A tyrosine in one of its loops marks the binding site on the target, a YrhB domain-containing protein from Burkholderiaceae. The site continues across a nearby loop and a helical stretch bearing a proline and a valine. The binder is a 64-residue minibinder.

Target sequence: MTVITLTAAIEIAENYLNESVRTSYNSPEDDRWVVSTEKIVDCGECWLFHYQSALYLSTGDPVYLLAGNLPLRVSKAGAVLGFGEHDSA

Starting binder: STRFYRIKGHDVEVEFEDDRYEVTIYREGKEVASLIIEFDSPDISDKTMEKILKNAFKNLGLDN

Here is the predicted structure of the unmutated complex.
Amino acid sequence: MTVITLTAAIEIAENYLNESVRTSYNSPEDDRWVVSTEKIVDCGECWLFHYQSALYLSTGDPVYLLAGNLPLRVSKAGAVLGFGEHDSA
Amino acid sequence: STRFYRIKGHDVEVEFEDDRYEVTIYREGKEVASLIIEFDSPDISDKTMEKILKNAFKNLGLDN
């Protein structure tokens, strides 16, 4: 089993969030959702990636604030496993 | 202070306490979810709060 780097896993997570998730929200076209690197959890079989709006982080304007969002789970092999705080493995 | 909203058939109670918003979501009088909005100012407008909550409903699977 090949374990990808954390940096690669973050890139996978952010691509998924912005291409497959954010597009279904009423999000500004110039916003991006970014992984909160200070909140990454290594759960053994996967990483848990918490995330936030880049516009919120840069402006402090709560209109961009994401709340109630569960972390994205990415496997150590680079598969997106879905959302949740619990490791399904 | 406590604020109340009606969103997607749910009653939402929002209280600012301890530099954050504590949110409790009710359906037909029963608590079905809760969450924290980590924003340290009590001055989020009602319009902005409703936007935050509608996105949270989607994240929590309460949007259908």
């Amino acid at each position: 089993m090949t374990v990808i780097t954390l940096t690669a896993a973050i890139e996978i997570a952010e691509n998924y969030l912005n291409e497959s998730v954010r597009t279904s929200y009423n999000s500004p076209e110039d916003d991006r959702w970014v992984v909160s690197t200070e909140k990454i959890v290594d759960c053994g079989e996967c990483w848990l990636f918490h995330y936030q709006s880049a516009l919120y982080l840069s402006t402090g304007d709560p209109v961009y604030l994401l709340a109630g969002n569960l972390p994205l789970r990415v496997s150590k092999a680079g598969a997106v496993l879905g959302f949740g705080e619990h490791d399904s493995a | 202070s406590t604020r109340f909203y009606r969103i997607k058939g749910h009653d939402v109670e929002v209280e600012f306490e301890d530099d954050r918003y504590e949110v409790t979501i009710y359906r037909e009088g029963k608590e079905v979810a809760s969450l924290i909005i980590e924003f340290d100012s009590p001055d989020i407008s009602d319009k902005t709060m409703e936007k935050i909550l509608k996105n949270a409903f989607k994240n929590l699977g309460l949007d259908n």

All structures here are computed, and every effect reflects a model's judgement of the interface rather than a measurement. Each mutant is made from the working design, the best so far, and compared with it.

## Asn59→His

Asn59→His, in the binder's helix, is predicted to boost binding and enters the working design. Asparagine hydrogen-bonds to the target's Tyr25 and Ala67 backbone, and touches Gly68 and Asn69. Histidine gives up the Ala67 bond, keeps the other contacts and reaches Trp33. A flat ring probably suits this aromatic corner.

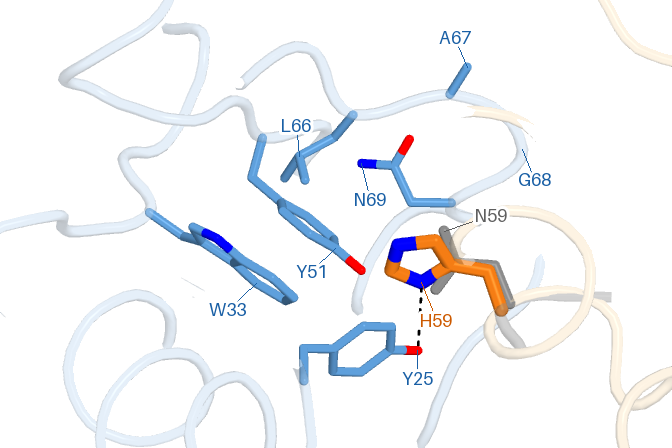
Asn59→His near the target's Tyr25, Trp33 and Asn69, with the old side chain gray, the new one orange and target residues blue. Here and below, any dashes link polar atoms that lie close in one sampled model; the description keeps to bonds found in a majority of the models.

## Thr48→Tyr

With Thr48→Tyr the modelled interface deteriorates sharply. The helical threonine rests against the target's Pro62 and Val63, whereas the mutant cannot be placed on the target with confidence. The much larger ring may simply lack room.

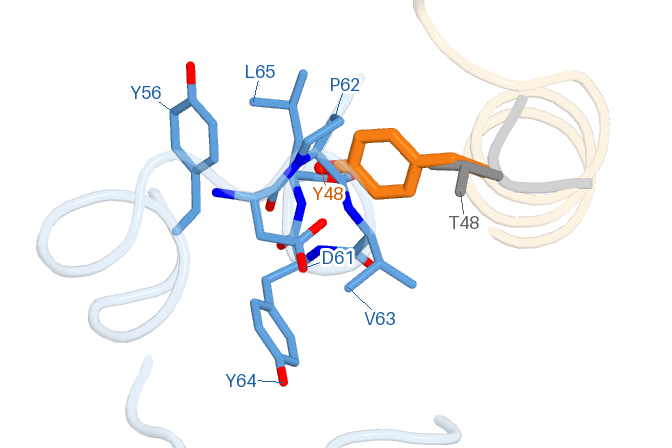
Thr48→Tyr, laid onto the earlier design's pose, near the target's Pro62 and Val63.

## Lys58→Ser

Lys58→Ser makes the binder less likely to bind, by the model. From the helix, lysine hydrogen-bonds to the backbone of the target's Ser24 and lies against Tyr25. Serine retains the Tyr25 contact but loses the bond, presumably because it is too short.

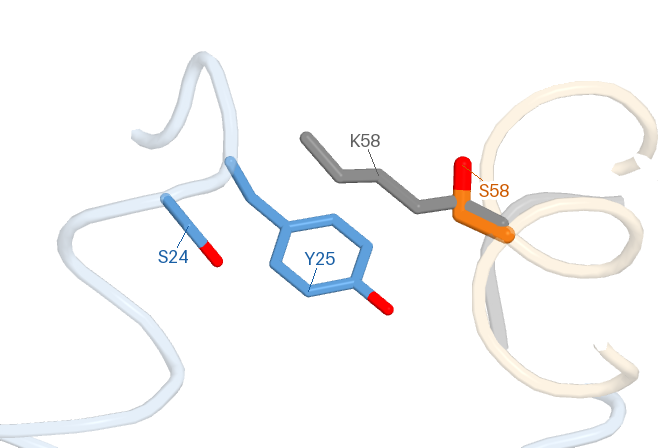
Lys58→Ser beside the target's Ser24 and Tyr25.

## Leu35→Arg

Leu35→Arg, in the binder's fourth strand, is predicted to diminish binding greatly. Leucine covers the target's Ala67 and Gly68; arginine meets only Gly68, although the binder's Asn55 gains contact with Tyr25. These small target residues offer no counter-charge, so partly burying an arginine here is probably costly.

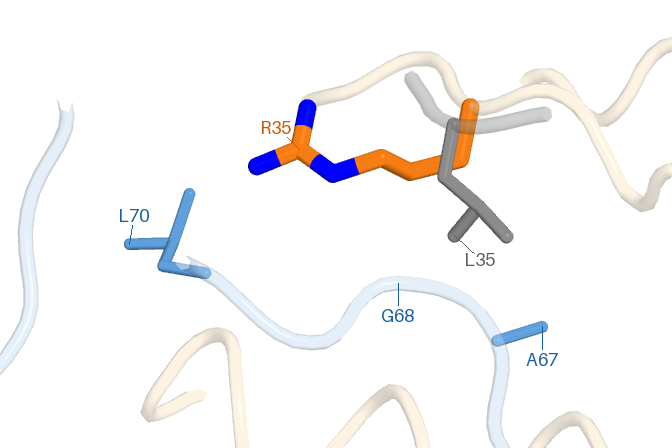
Leu35→Arg with the target's Ala67, Gly68 and Leu70.

## Ile52→Phe

The mutation Ile52→Phe leaves the binder far less likely to bind, by the model. Isoleucine extends from the helix to the target's Pro62 and Leu65. Phenylalanine yields no reliable arrangement of the complex, which suggests that a hydrophobic side chain here must also have the right size and shape.

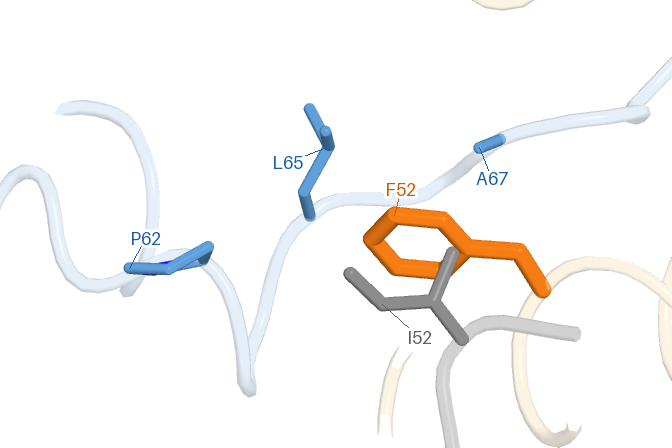
Ile52→Phe with the target's Pro62, Leu65 and Ala67.

## Phe39→Trp

When the binder takes Phe39→Trp, the modelled interface deteriorates. This loop phenylalanine nestles among the target's Tyr56, Pro62 and Leu65. Tryptophan keeps the first two but trades Leu65 for the target's Gly60, so the larger ring appears to sit differently in the hydrophobic patch.

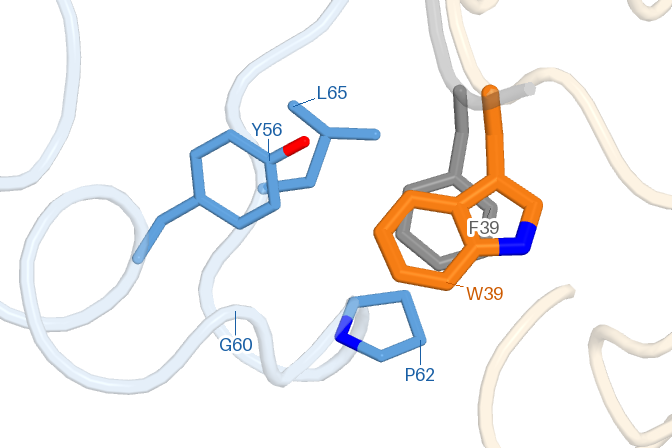
Phe39→Trp among the target's Tyr56, Gly60, Pro62 and Leu65.

## Leu35→Phe

Leu35→Phe improves the modelled interface and joins His59 in the working design. Both side chains cover the target's Ala67 and Gly68, and the binder's His59 loses touch with Gly68, so the contacts alone do not explain the gain. A broad, uncharged ring may lie better on this stretch than leucine or arginine does.

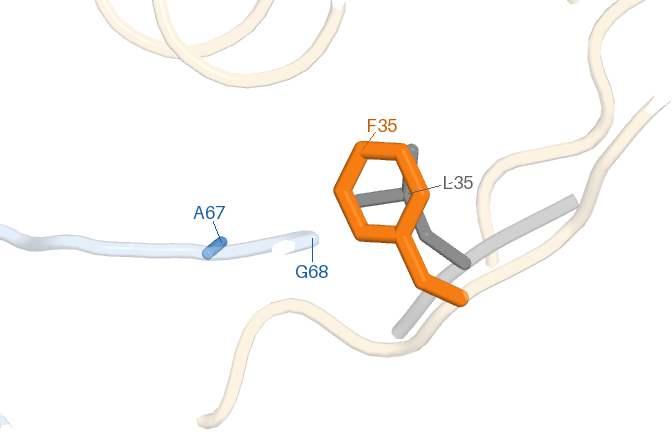
Leu35→Phe against the target's Ala67 and Gly68.

## Phe39→Thr

Predicted binding is much diminished by Phe39→Thr. Where the binder's ring meets the target's Tyr56, Pro62 and Leu65, threonine only grazes Tyr56. The short, polar side chain probably leaves the patch largely uncovered.

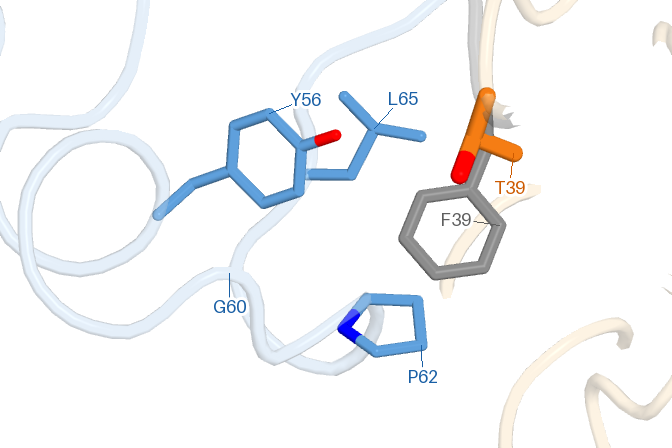
Phe39→Thr with the target's Tyr56, Gly60, Pro62 and Leu65.

## Leu60→Val

Leu60→Val, late in the binder's helix, is predicted to diminish binding. Leucine just brushes the target's Gly68. In the mutant, both valine and His59 lie against it, but the binder's Ile52 loses the target's Leu65. That exchange may be unfavorable, and valine is also a poorer helix former.

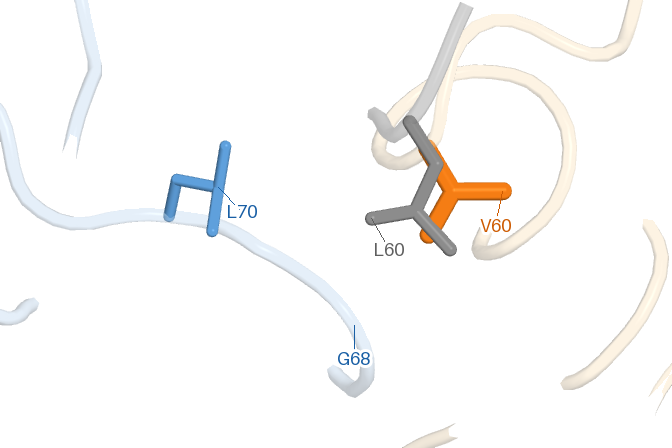
Leu60→Val near the target's Gly68 and Leu70.

## Asn55→His

The Asn55→His mutant is less likely to bind, by the model. The helical asparagine makes only glancing contact with the target's Tyr25, and histidine presses more fully against it. The added contact brings no benefit, and the reason for the decline is unclear.

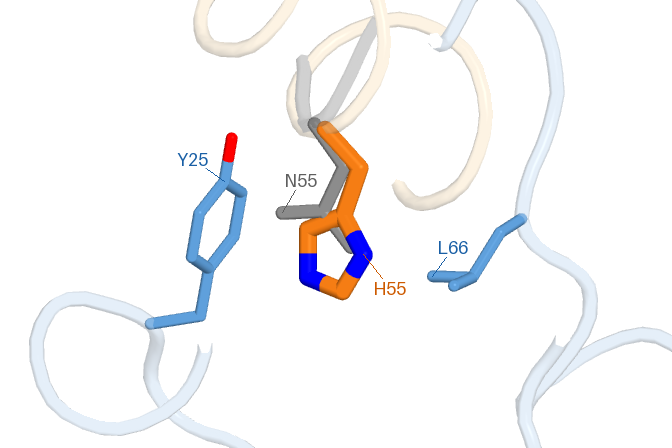
Asn55→His near the target's Tyr25 and Leu66.

## Ala56→Met

With Ala56→Met in the binder's helix, the modelled interface deteriorates severely. Alanine lightly touches the target's Ala67 and Gly68, while methionine leaves the model unsure where the binder sits. The helix probably passes too close to this loop to accommodate a long side chain.

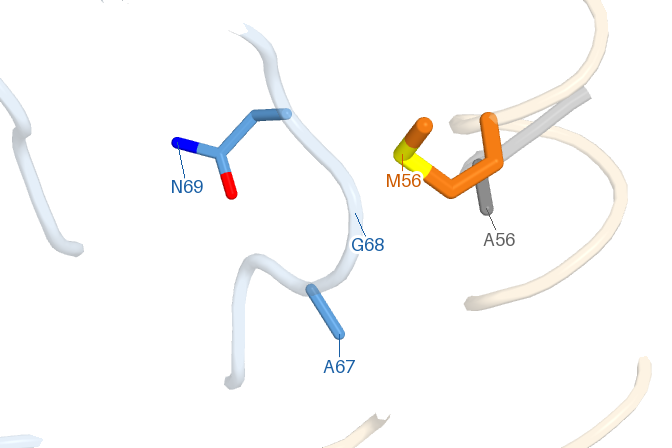
Ala56→Met facing the target's Ala67, Gly68 and Asn69.

## Glu38→His

Glu38→His leaves predicted binding essentially unchanged and is not kept. The loop glutamate forms a salt bridge with the target's Lys39. Histidine forfeits it and skims the target's Tyr56, while the binder's His59 regains Gly68. The bridge seems dispensable, as ion pairs exposed to water often are.

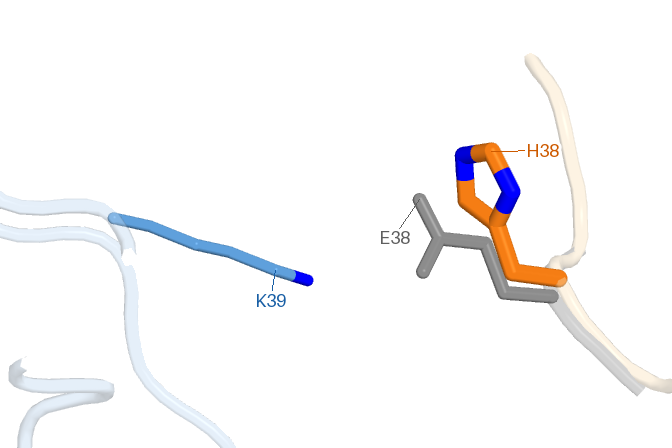
Glu38→His near the target's Lys39.

## Ile36→Val

After Ile36→Val the modelled interface holds steady, and the working design retains isoleucine. Either strand residue has only marginal contact with the target's Ala67. Elsewhere, the binder's Ile52 loses Pro62, and its His59 exchanges contact with Tyr25 and Trp33 for Leu70 and Phe83, bonding to the Leu70 backbone. These shifts have no evident net effect.

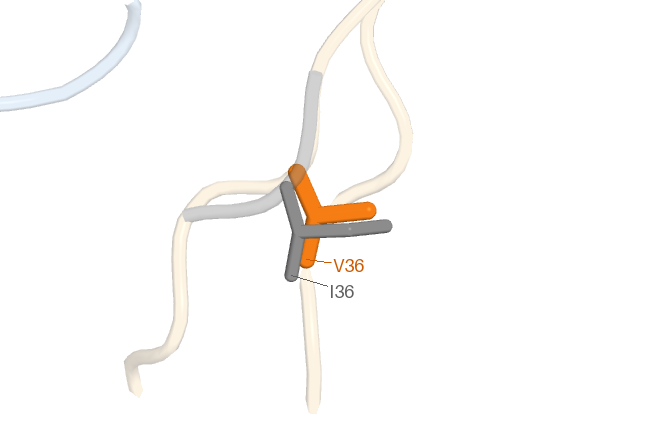
Ile36→Val, with no target residue close enough to be drawn.

## Phe57→Leu

Phe57→Leu makes the binder more likely to bind, by the model, and is carried forward. Neither helical side chain has a persistent contact with the target. The binder's Leu60 now reaches the target's Leu70, while the Glu38 salt bridge and Ile52's contact with Pro62 disappear. The benefit is presumably indirect, perhaps a change in how the helix settles.

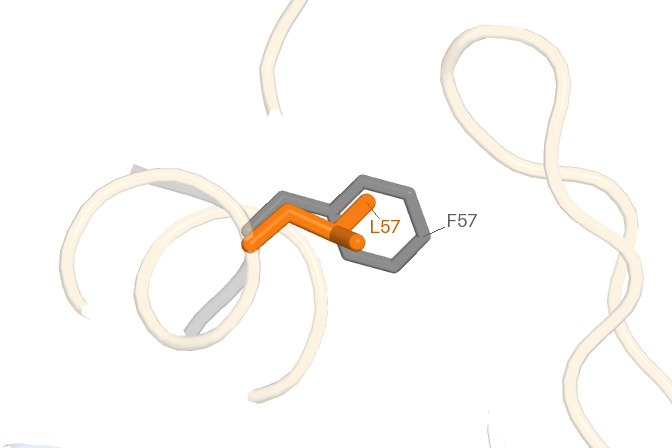
Phe57→Leu, with no target residue near enough to appear.

## Phe39→Met

Phe39→Met is predicted to diminish binding. In the working design the phenylalanine now contacts the target's Tyr56 and Pro62, and methionine does likewise. The binder's Ile52 recovers Pro62, but its Ile37 loses Leu65. Taken with tryptophan and threonine, this suggests that the patch prefers a rigid ring of phenylalanine's size.

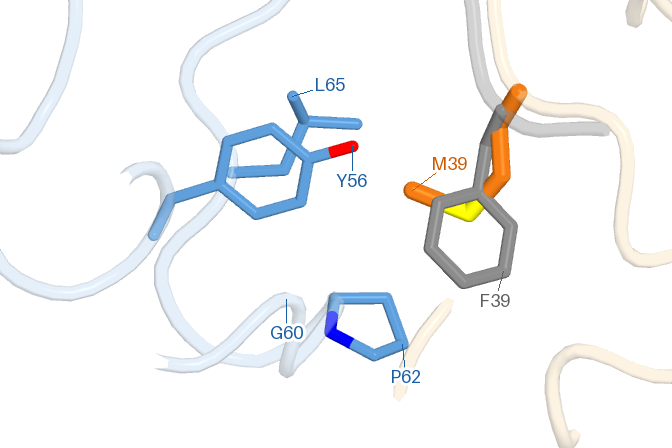
Phe39→Met with the target's Tyr56, Gly60, Pro62 and Leu65.

## His59→Phe

The His59→Phe mutant is about as likely to bind as the working design, by the model, so histidine stays. Phenylalanine loses the hydrogen bonding to the target's Tyr25, but still touches Tyr25, Trp33 and Asn69 and adds Leu66 and Gly68. Wider contact may offset the lost bonding, with a ring the feature common to both.

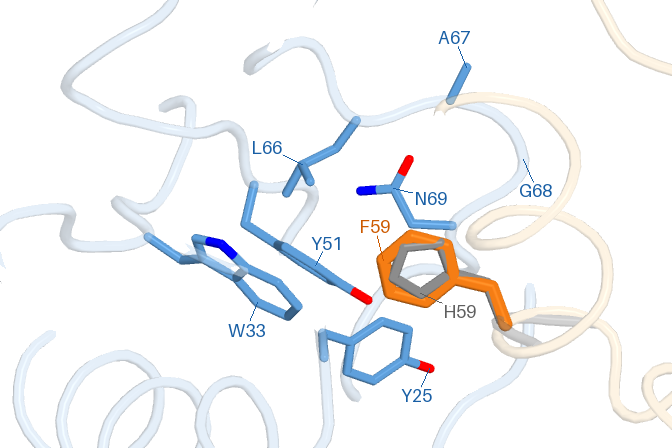
His59→Phe amid the target's Tyr25, Trp33, Leu66, Gly68 and Asn69.

## Ile37→Ser

Ile37→Ser, in the fourth strand, causes the modelled interface to deteriorate. Isoleucine lies across the target's Leu65 and Ala67, which serine hardly reaches. The binder's Phe39 picks up Leu65 and its Ile52 picks up Pro62, but these apparently cannot replace the lost hydrophobic cover.

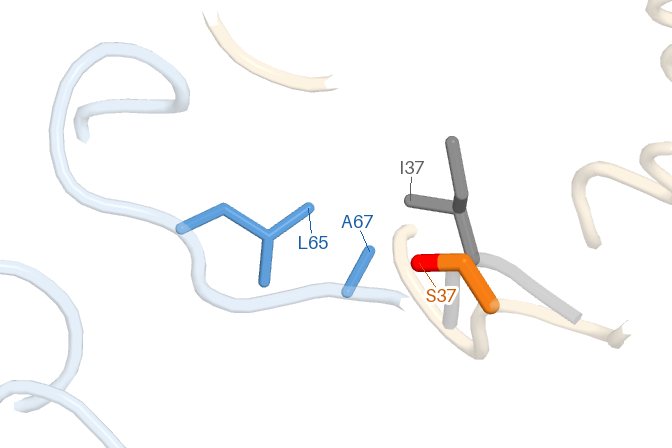
Ile37→Ser beside the target's Leu65 and Ala67.

## Glu38→Asp

Glu38→Asp has little effect on predicted binding and is not adopted. Glutamate now only skirts the target's Lys39 and Tyr56, and aspartate makes similarly faint contact with Tyr56 and Leu65. As with histidine, the position behaves as a tolerant edge of the interface.

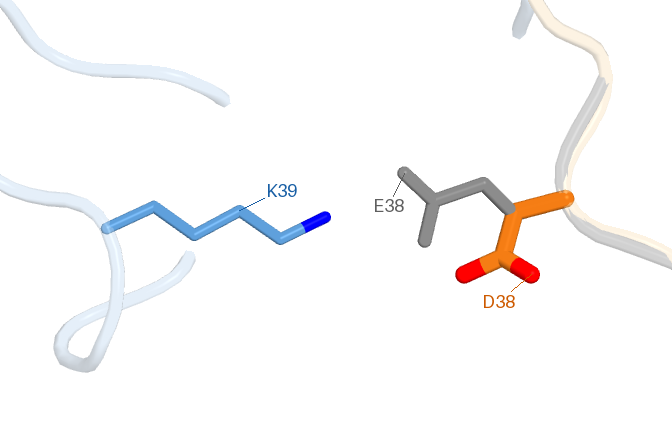
Glu38→Asp near the target's Lys39.

## What the target favors

The best design combines Leu35→Phe/Phe57→Leu/Asn59→His. By the model it is far more likely to bind than the starting binder, and its interface is predicted with confidence.

Final binder: STRFYRIKGHDVEVEFEDDRYEVTIYREGKEVASFIIEFDSPDISDKTMEKILKNALKHLGLDN

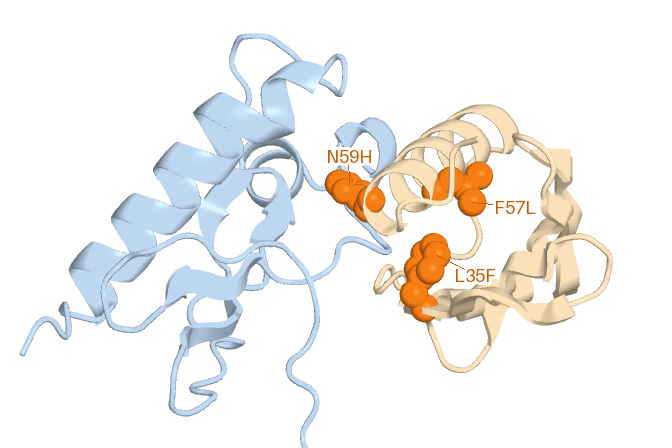
The final complex, with the target pale blue, the binder pale orange and side chains that differ from the start as orange spheres.

The predictions favor hydrophobic cover from the binder's fourth strand and the loop after it: Phe35 over the target's Ala67 and Gly68, Ile37 across Leu65 and Ala67, and Phe39 against Tyr56 and Pro62. They disfavor arginine at 35 and small polar residues at 37 or 39, and neither tryptophan nor methionine matches Phe39.

Along the binder's helix, they favor a ring at 59, histidine or phenylalanine, beside the target's Tyr25 and Trp33, and a lysine at 58 that reaches the Ser24 backbone. Asparagine is preferred to histidine at 55, leucine to valine at 60, and leucine to phenylalanine at 57, away from direct contact. The binder's Ile44 and Lys51 also meet the target, at Pro62 and Val63 respectively, but are untested, while positions 36 and 38 tolerate the changes tried. Above all, the predictions favor keeping the binder's Thr48, Ile52 and Ala56 compact, since each bulkier replacement leaves the complex without a dependable modelled fit.